# Fitting a helical minibinder to the protease Prp

A valine sat midway along a run of helical residues on our target, its branched, nonpolar side chain flanked by a serine and a leucine. That surface belonged to Prp, the ribosomal processing cysteine protease of Acidaminobacter.

The target sequence, possibly a single domain of the protein: MVKARVVWSGSVPILFEIEGHAGQADYGQDVVCAAVSVLGQTALVSLDEIAGIHNLDFTVEEGYLLCRLPMDLSKVQRETARILVESMVLGLRGVAESAPDFVKLFTEEVESDAY

The starting minibinder, 89 residues long: GISFEDLAEAFAYQFNTEAADLFENGNLSEESIEEFKEIFERILKRFLKYLAKKNGGDDDDEEEIEEYIEEALESFDEAFEEAKAAAKS

Folding the sequences together gives this model.
């Protein structure tokens, strides 16, 4: 089972964590794992290359991806990061709706003005 | 800054690269490629429409987006044919 967790403070993405998207999958479930993996990896690389956030705190291992965004983003970085992470969540939600027994998406809100 | 074309190219390139790697590593089966392409197309179209709105306020270039998607899907097919050839050797 794949679990995706995305944490927000208002419109600012704080972190996302995806796990369980590796290993051997039966026919029809390999598409789900592949889609989730590509969505997470694309978001991680795009935050660096497109949003220009070069100090991401991230971990990438087989079947595990964690990306934590820094707190001191510029206004432009925050807006671009929001778009990129929202696009990832939109894709993850679509996959979870198609495969609810294999993908669970959790969205959390933190109430911190420090961000 | 970053242009609409730069964002679209980076997204498509990264998506194709990661998908090809998954196929070569056995994490995406040949039988599932068409279903994965449908998911890829849906995600890319939503992403490009969203970026177009955010970057210019220039709005209903749906035909250009569809043409870009068609080209991206052709590149997707080429990447997978190369990966299939490598796996058979």
């Amino acid at each position: 089972m794949v679990k995706a967790r995305v944490v927000w403070s208002g419109s600012v993405p704080i972190l996302f964590e995806i796990e369980g998207h590796a290993g051997q999958a039966d026919y029809g479930q390999d598409v789900v794992c592949a889609a989730v993996s590509v969505l997470g990896q694309t978001a991680l690389v795009s935050l660096d290359e497109i949003a220009g956030i070069h100090n991401l705190d991230f971990t990438v291992e087989e079947g595990y991806l964690l990306c934590r965004l820094p707190m001191d983003l510029s206004k432009v970085q925050r807006e671009t990061a929001r778009i990129l992470v929202e696009s990832m969540v939109l894709g993850l939600r679509g996959v979870a709706e198609s495969a609810p027994d294999f993908v669970k998406l959790f969205t959390e809100e933190v109430e911190s003005d420090a961000y | 800054g970053i242009s609409f074309e730069d964002l679209a190219e980076a997204f498509a390139y990264q998506f194709n690269t990661e998908a090809a790697d998954l196929f070569e590593n056995g994490n995406l089966s040949e039988e599932s490629i068409e279903e994965f392409k449908e998911i890829f197309e849906r995600i890319l179209k939503r992403f490009l429409k969203y970026l177009a709105k955010k970057n210019g306020g220039d709005d209903d270039d749906e035909e250009e987006i569809e043409e870009y998607i068609e080209e991206a899907l052709e590149s997707f097919d080429e990447a997978f044919e190369e990966a299939k050839a490598a796996a058979k050797s």

Every structure and every shift in binding here was computed, not measured. Each design added substitutions to the baseline, meaning the best design up to that point.

## Design 1

We begin with I39D, in the binder's second helix. The starting design had no reliable placement on Prp, so I39 had no assignable partners. Predicted affinity fell, and the placement stayed uncertain. Aspartate generally suits helices poorly, which may have contributed.

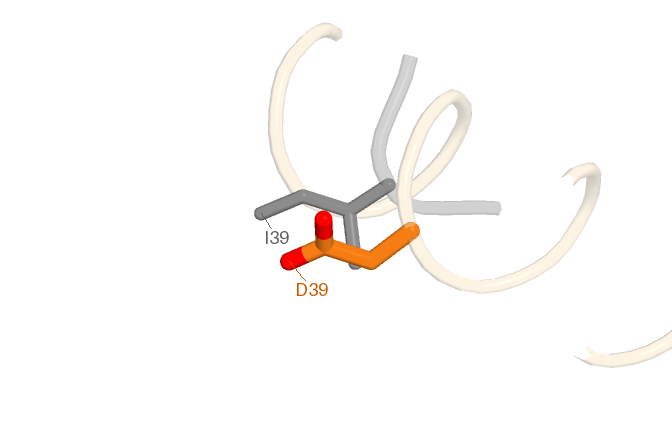
I39D, with the old binder overlaid on the new pose and no target residue near enough to draw; close-ups show old side chains in gray, new ones in orange and target residues in blue. Dashes in these pictures mark polar contacts in a single prediction; the text counts only contacts that most of the models share.

## Design 2

Next came L7M and L22I in helix 1, with F36V in helix 2, all at positions without known contacts. This design scored below the baseline. The side chains remained nonpolar, and there was no trustworthy complex to explain the loss.

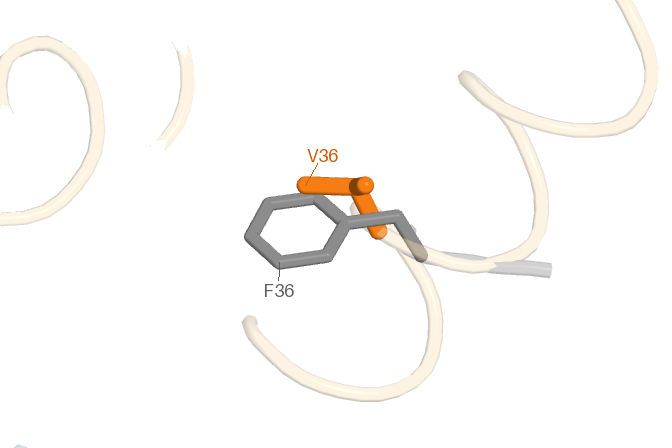
F36V, with the old binder overlaid on the new pose and no target residue within drawing range.

## Design 3

L7V and L22S shortened helix 1 side chains, while K54V removed a charge from helix 2. Again, the old residues had no established partners. Predicted affinity was essentially unchanged, the docking remained unresolved, and the starting design was kept.

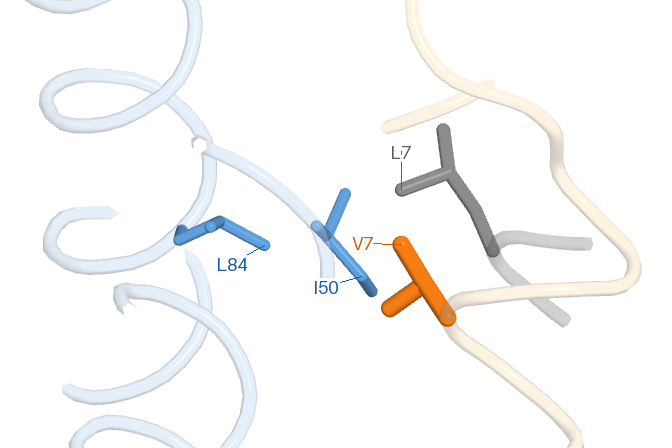
L7V beside target I50 and L84.

## Design 4

E31K, S32T and R46N altered polar residues of helix 2, whose contacts were likewise unknown. The result was expected to be a weaker binder. Without a dependable structure, we could not say which substitution was responsible.

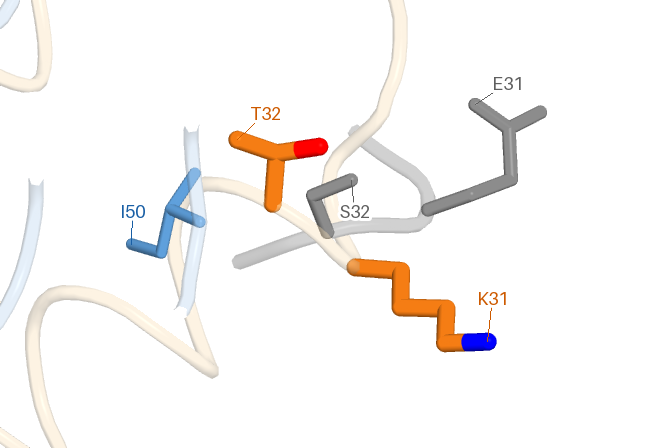
S32T and E31K with target I50, the old binder overlaid on the new pose.

## Design 5

Still on the unplaced starting design, F15W enlarged a helix 1 ring, L28V shortened a loop side chain, and R46F made a helix 2 position aromatic. Predicted affinity decreased. No convincing binding mode emerged to tell us why.

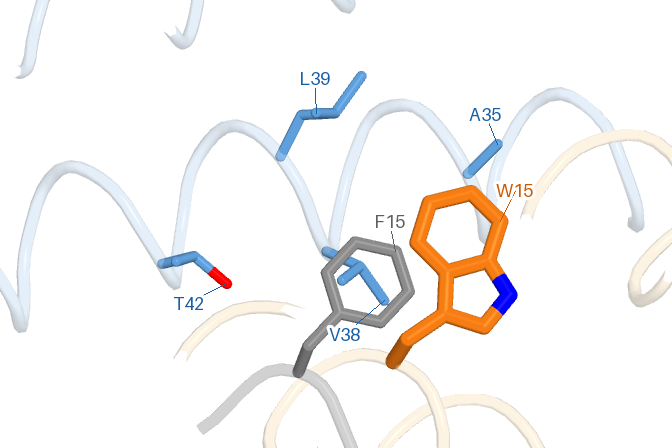
F15W among target A35, V38, L39 and T42.

## Design 6

Now consider Q14I and T17R in helix 1, with F47Q in helix 2. None of the old residues had defined contacts. Predicted affinity rose, and this became the baseline.

The binder now had a credible placement. Its I14 lay against target T42, V45 and S46, its R17 formed a salt bridge with target E49, and its Q47 hydrogen-bonded to the backbone of target S87. Nonpolar packing and matched polar groups plausibly worked together, though their contributions were not separated.

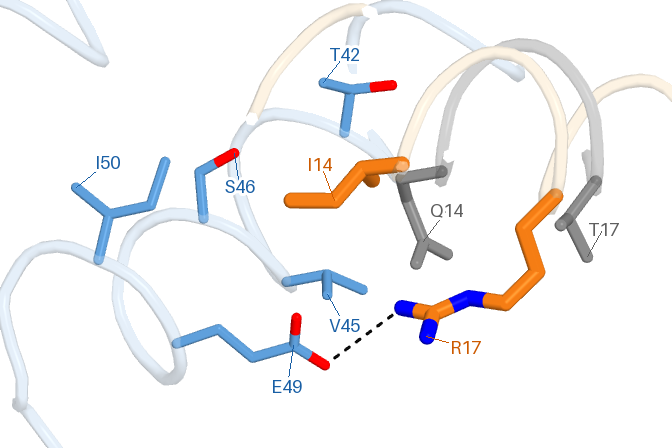
Q14I and T17R facing target T42, V45, S46, E49 and I50.

## Design 7

I14Q restored glutamine at the position facing target T42, V45 and S46. In helix 2, F36L replaced a ring resting on target V31, A34 and A35, and Y50H replaced a tyrosine that touched target L90 and hydrogen-bonded to E86.

The design scored below the baseline, and its placement became uncertain again. Each substitution reduced nonpolar surface at the interface, a likely reason for the setback.

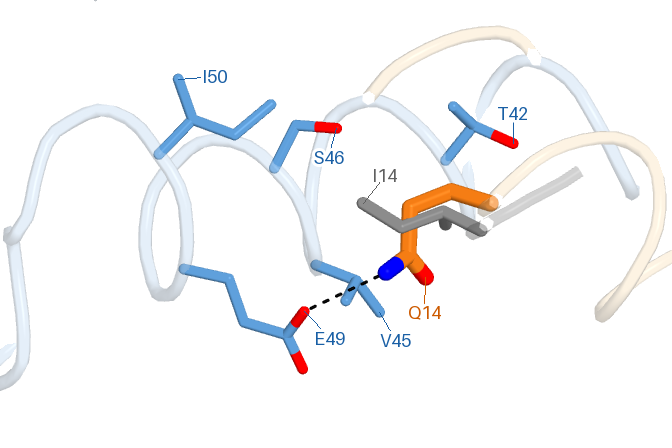
I14Q near target T42, V45, S46, E49 and I50.

## Design 8

E18V changed a helix 1 residue lying against target V38 and Q41. R46E reversed a charge paired with target E97, and E62Q neutralized a helix 3 residue with no lasting target contact. Predicted affinity increased, and all three were carried forward.

Binder V18 kept the same neighbors, E46 only grazed target L90, and Q62 stayed clear. The gain came despite a lost salt bridge, perhaps because valine suited target V38 better than a carboxylate, which is costly to shield from water.

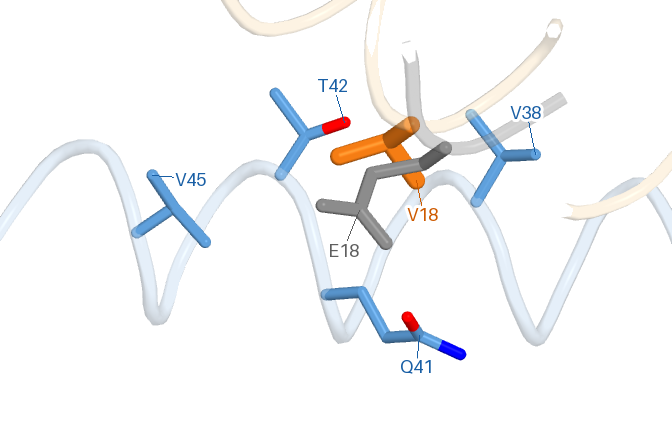
E18V alongside target V38, Q41, T42 and V45.

## Design 9

L28F alone enlarged the loop residue nestled against target D30, V31 and A34. Predicted affinity fell.

The ring kept those partners, but distant contacts shifted. Binder L7 and A10 left target I50, and binder F11 left target L84, while binder I2 settled against target I50, T80 and I83. The extra bulk may have tilted helix 1.

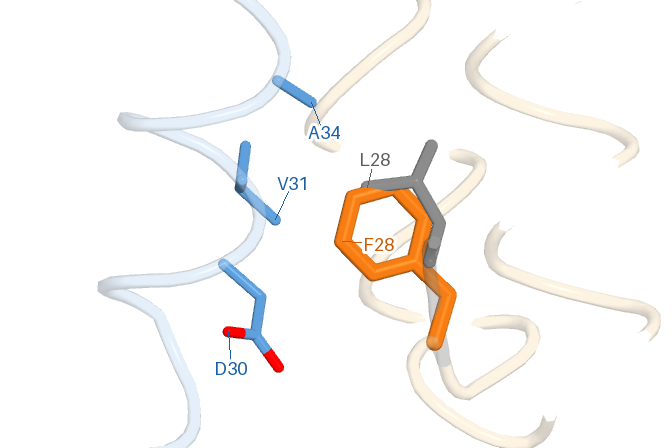
L28F against target D30, V31 and A34.

## Design 10

I2T changed a residue near the binder's N-terminus that brushed target I50. L28D put an acid where leucine met target D30, V31 and A34, and I39F enlarged a residue touching target V31.

This design scored far below the baseline and lost its defined placement. Repulsion between binder D28 and target D30 was one plausible cause, and crowding by the new ring another.

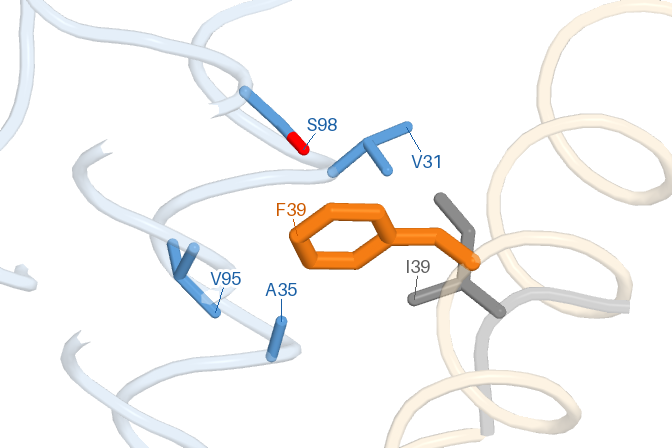
I39F with target V31, A35, V95 and S98.

## Design 11

V18T introduced a hydroxyl beside target V38 and Q41. In helix 2, F40K replaced a ring without persistent target contact, and K54L replaced a lysine that touched target I83 near the similarly charged R82. The combination was expected to be a weaker binder.

Binder T18 and L54 retained the packing partners, and K40 found none, so contacts explained little. Added polarity at 18 or 40 may have outweighed any relief from repulsion.

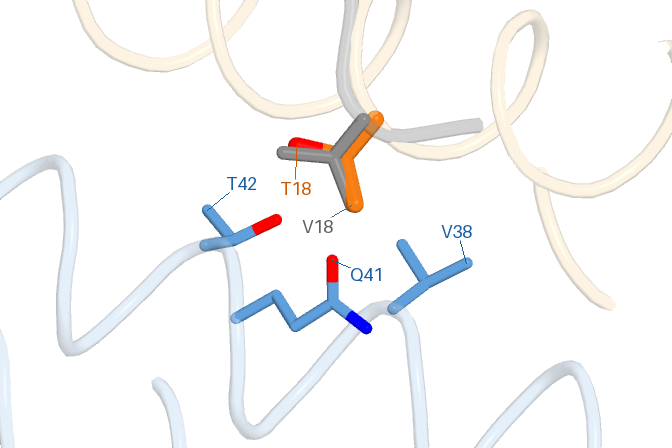
V18T next to target V38, Q41 and T42.

## Design 12

D21N in helix 1 came with N27G in the loop and F40L in helix 2. Of the old residues, only N27 had even a slight hold on the target, at D30. Predicted affinity rose, giving us a new baseline.

Binder L40 now reached target A35 and V38, while N21 and G27 made no lasting contact. Leucine probably fitted that patch better than the rigid ring, although losing a charge or loosening the loop could also have helped.

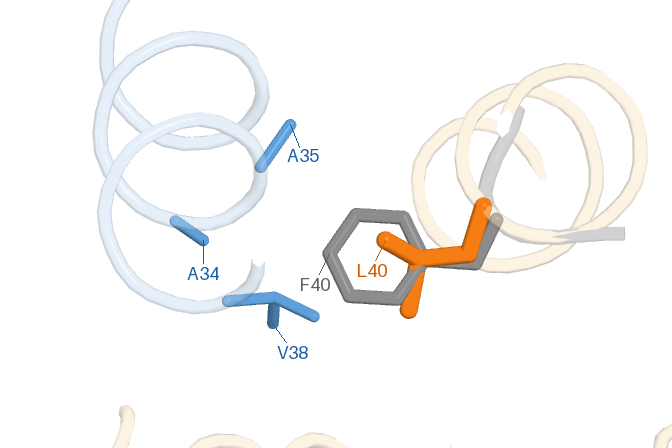
F40L near target A34, A35 and V38.

## Design 13

Here three side chains grew. A19M changed a helix 1 residue skimming target V38, L22Y replaced a leucine on target S37 and V38, and L40F restored the ring where leucine met target A35 and V38. Predicted affinity decreased sharply.

Binder Y22 instead touched target C33 and A34 and hydrogen-bonded to the backbone of H21, while binder M19 and F40 had no stable partners. All three positions had let go of target V38, suggesting that its surroundings could not accommodate so much bulk.

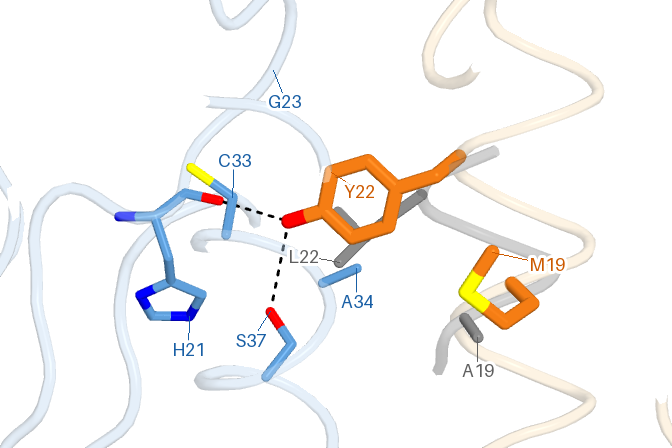
L22Y and A19M with target H21, G23, C33, A34 and S37, the old binder overlaid on the new pose.

## Design 14

F15L, V18S and F36Y all altered neighbors of target V38. Binder F15 had also touched target T42, V18 had met Q41, and F36 had covered V31 and A34. This was expected to be a much weaker binder.

It docked differently, with L15 grazing target L39, S18 at target S87, and Y36 against target T42, I50 and L84. Making this cluster smaller and more polar probably undermined the earlier arrangement.

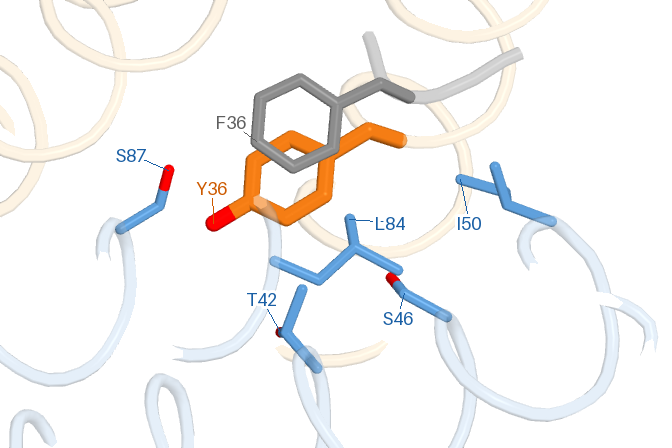
F36Y with target T42, S46, I50, L84 and S87, the old binder overlaid on the new pose.

## Design 15

L7H replaced a leucine resting on target I50. In helix 2, E35P changed a neighbor of target V31, and L51N changed a residue lightly touching target I83 and S87. The design scored below the baseline.

Binder H7 met target I83 and L84 and hydrogen-bonded to S87. Binder P35 kept its partner, and N51 disengaged. Despite some gains elsewhere, binder F11, I14 and F15 lost target L84, E49 and T42, respectively. A displaced helix 1, or proline straining helix 2, might explain the result.

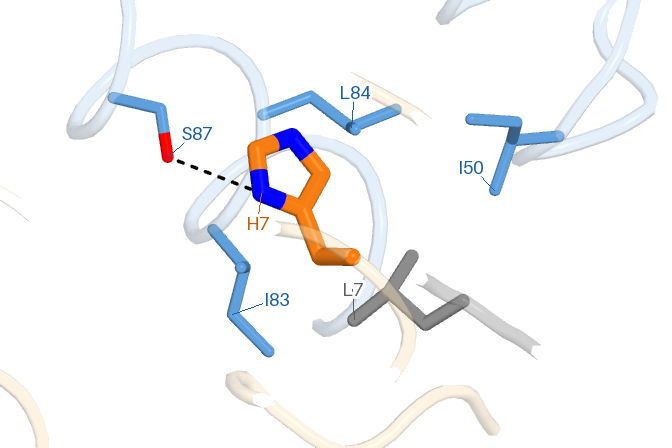
L7H among target I50, I83, L84 and S87.

## Design 16

A10R put a long, charged side chain into helix 1, where alanine touched target I50. Predicted affinity held roughly level, so the baseline stayed.

Binder R10 preserved that contact without forming a salt bridge to target E49, and binder A19 drew closer to target V38. Position 10 apparently had room for arginine but little use for its charge.

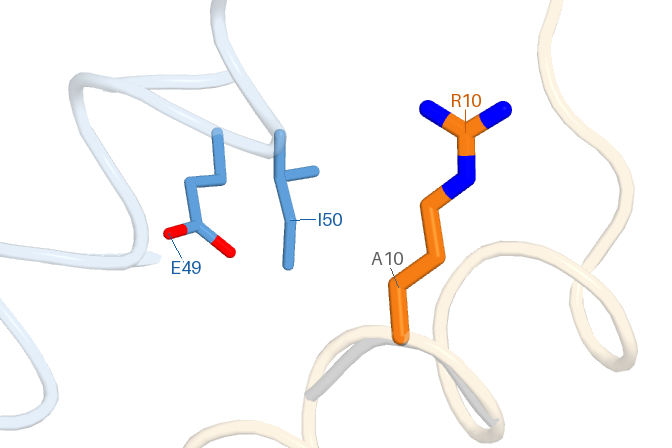
A10R beside target E49 and I50.

## Design 17

V18N placed an amide where valine met target V38 and Q41. E46R restored arginine at a position brushing target L90, and L51I reshaped a marginal neighbor of target I83 and S87. Predicted affinity fell steeply.

Binder R46 regained its salt bridge with target E97, and I51 kept its faint contacts, but N18 lost target V38. Binder L7, A10 and F11 also lost packing as I2 moved in. As with threonine and serine, polarity at 18 was a likely culprit, though never tested alone.

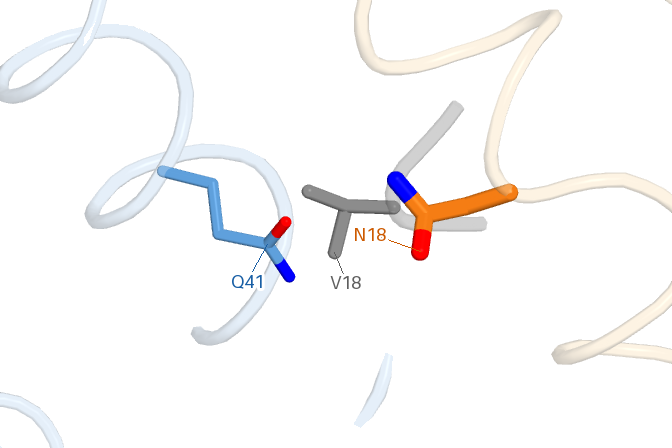
V18N with target Q41, the old binder overlaid on the new pose.

## Design 18

L22V, on its own, shortened the helix 1 side chain lying on target S37 and V38. Predicted affinity increased, and the substitution was kept.

Binder V22 retained those partners and added target A34, while binder A19 settled against target V38. The smaller side chain probably let the helices sit closer together.

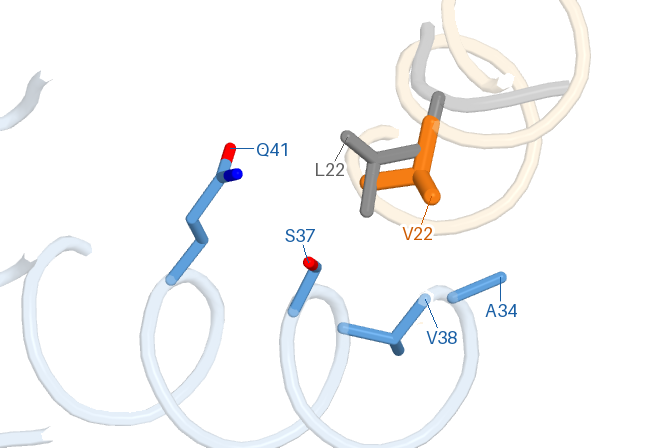
L22V against target A34, S37, V38 and Q41.

## What Prp wanted from a binder

Design 18 was the best overall, with a confidently modelled interface and a predicted affinity far above that of the start. It carried Q14I, T17R, E18V, D21N, L22V, N27G, F40L, R46E, F47Q and E62Q.

Its sequence: GISFEDLAEAFAYIFNRVAANVFENGGLSEESIEEFKEILERILKEQLKYLAKKNGGDDDDQEEIEEYIEEALESFDEAFEEAKAAAKS

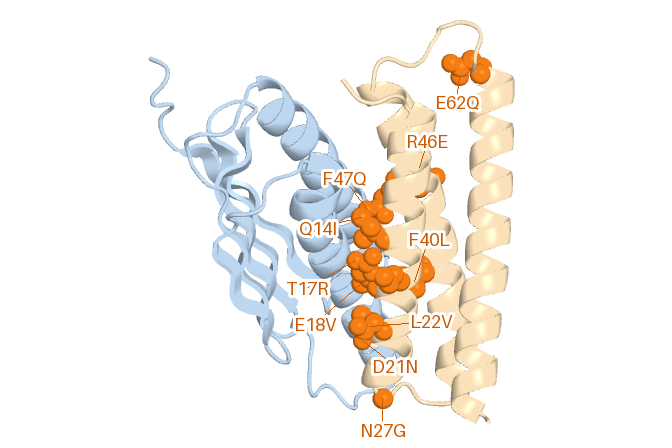
The final complex, with the target in pale blue, the binder in pale orange and side chains that differ from the start as orange spheres.

So what should we take away? The predictions favored a snug, nonpolar rim around target V38, the valine we started with. The binder supplied valines at 18 and 22, alanine at 19, leucine at 40 and phenylalanines at 15 and 36. To one side, its L7, F11 and I14 covered the patch around target T42, I50 and L84. To the other, its L28 and I39 met target V31.

Polar partners completed the favored interface. Binder R17 paired with target E49, binder S29 and S32 hydrogen-bonded to target D30, and binder Q47 and Y50 did so with target S87 and E86, respectively.

The predictions argued against polar residues at binder position 18, aromatic rings at 22, 28 and 40, and an acid facing target D30, although of these only the ring at 28 was tested alone. Above all, they favored preserving the packing around target V38, since designs that gave it up scored far lower even when they gained a hydrogen bond or a salt bridge.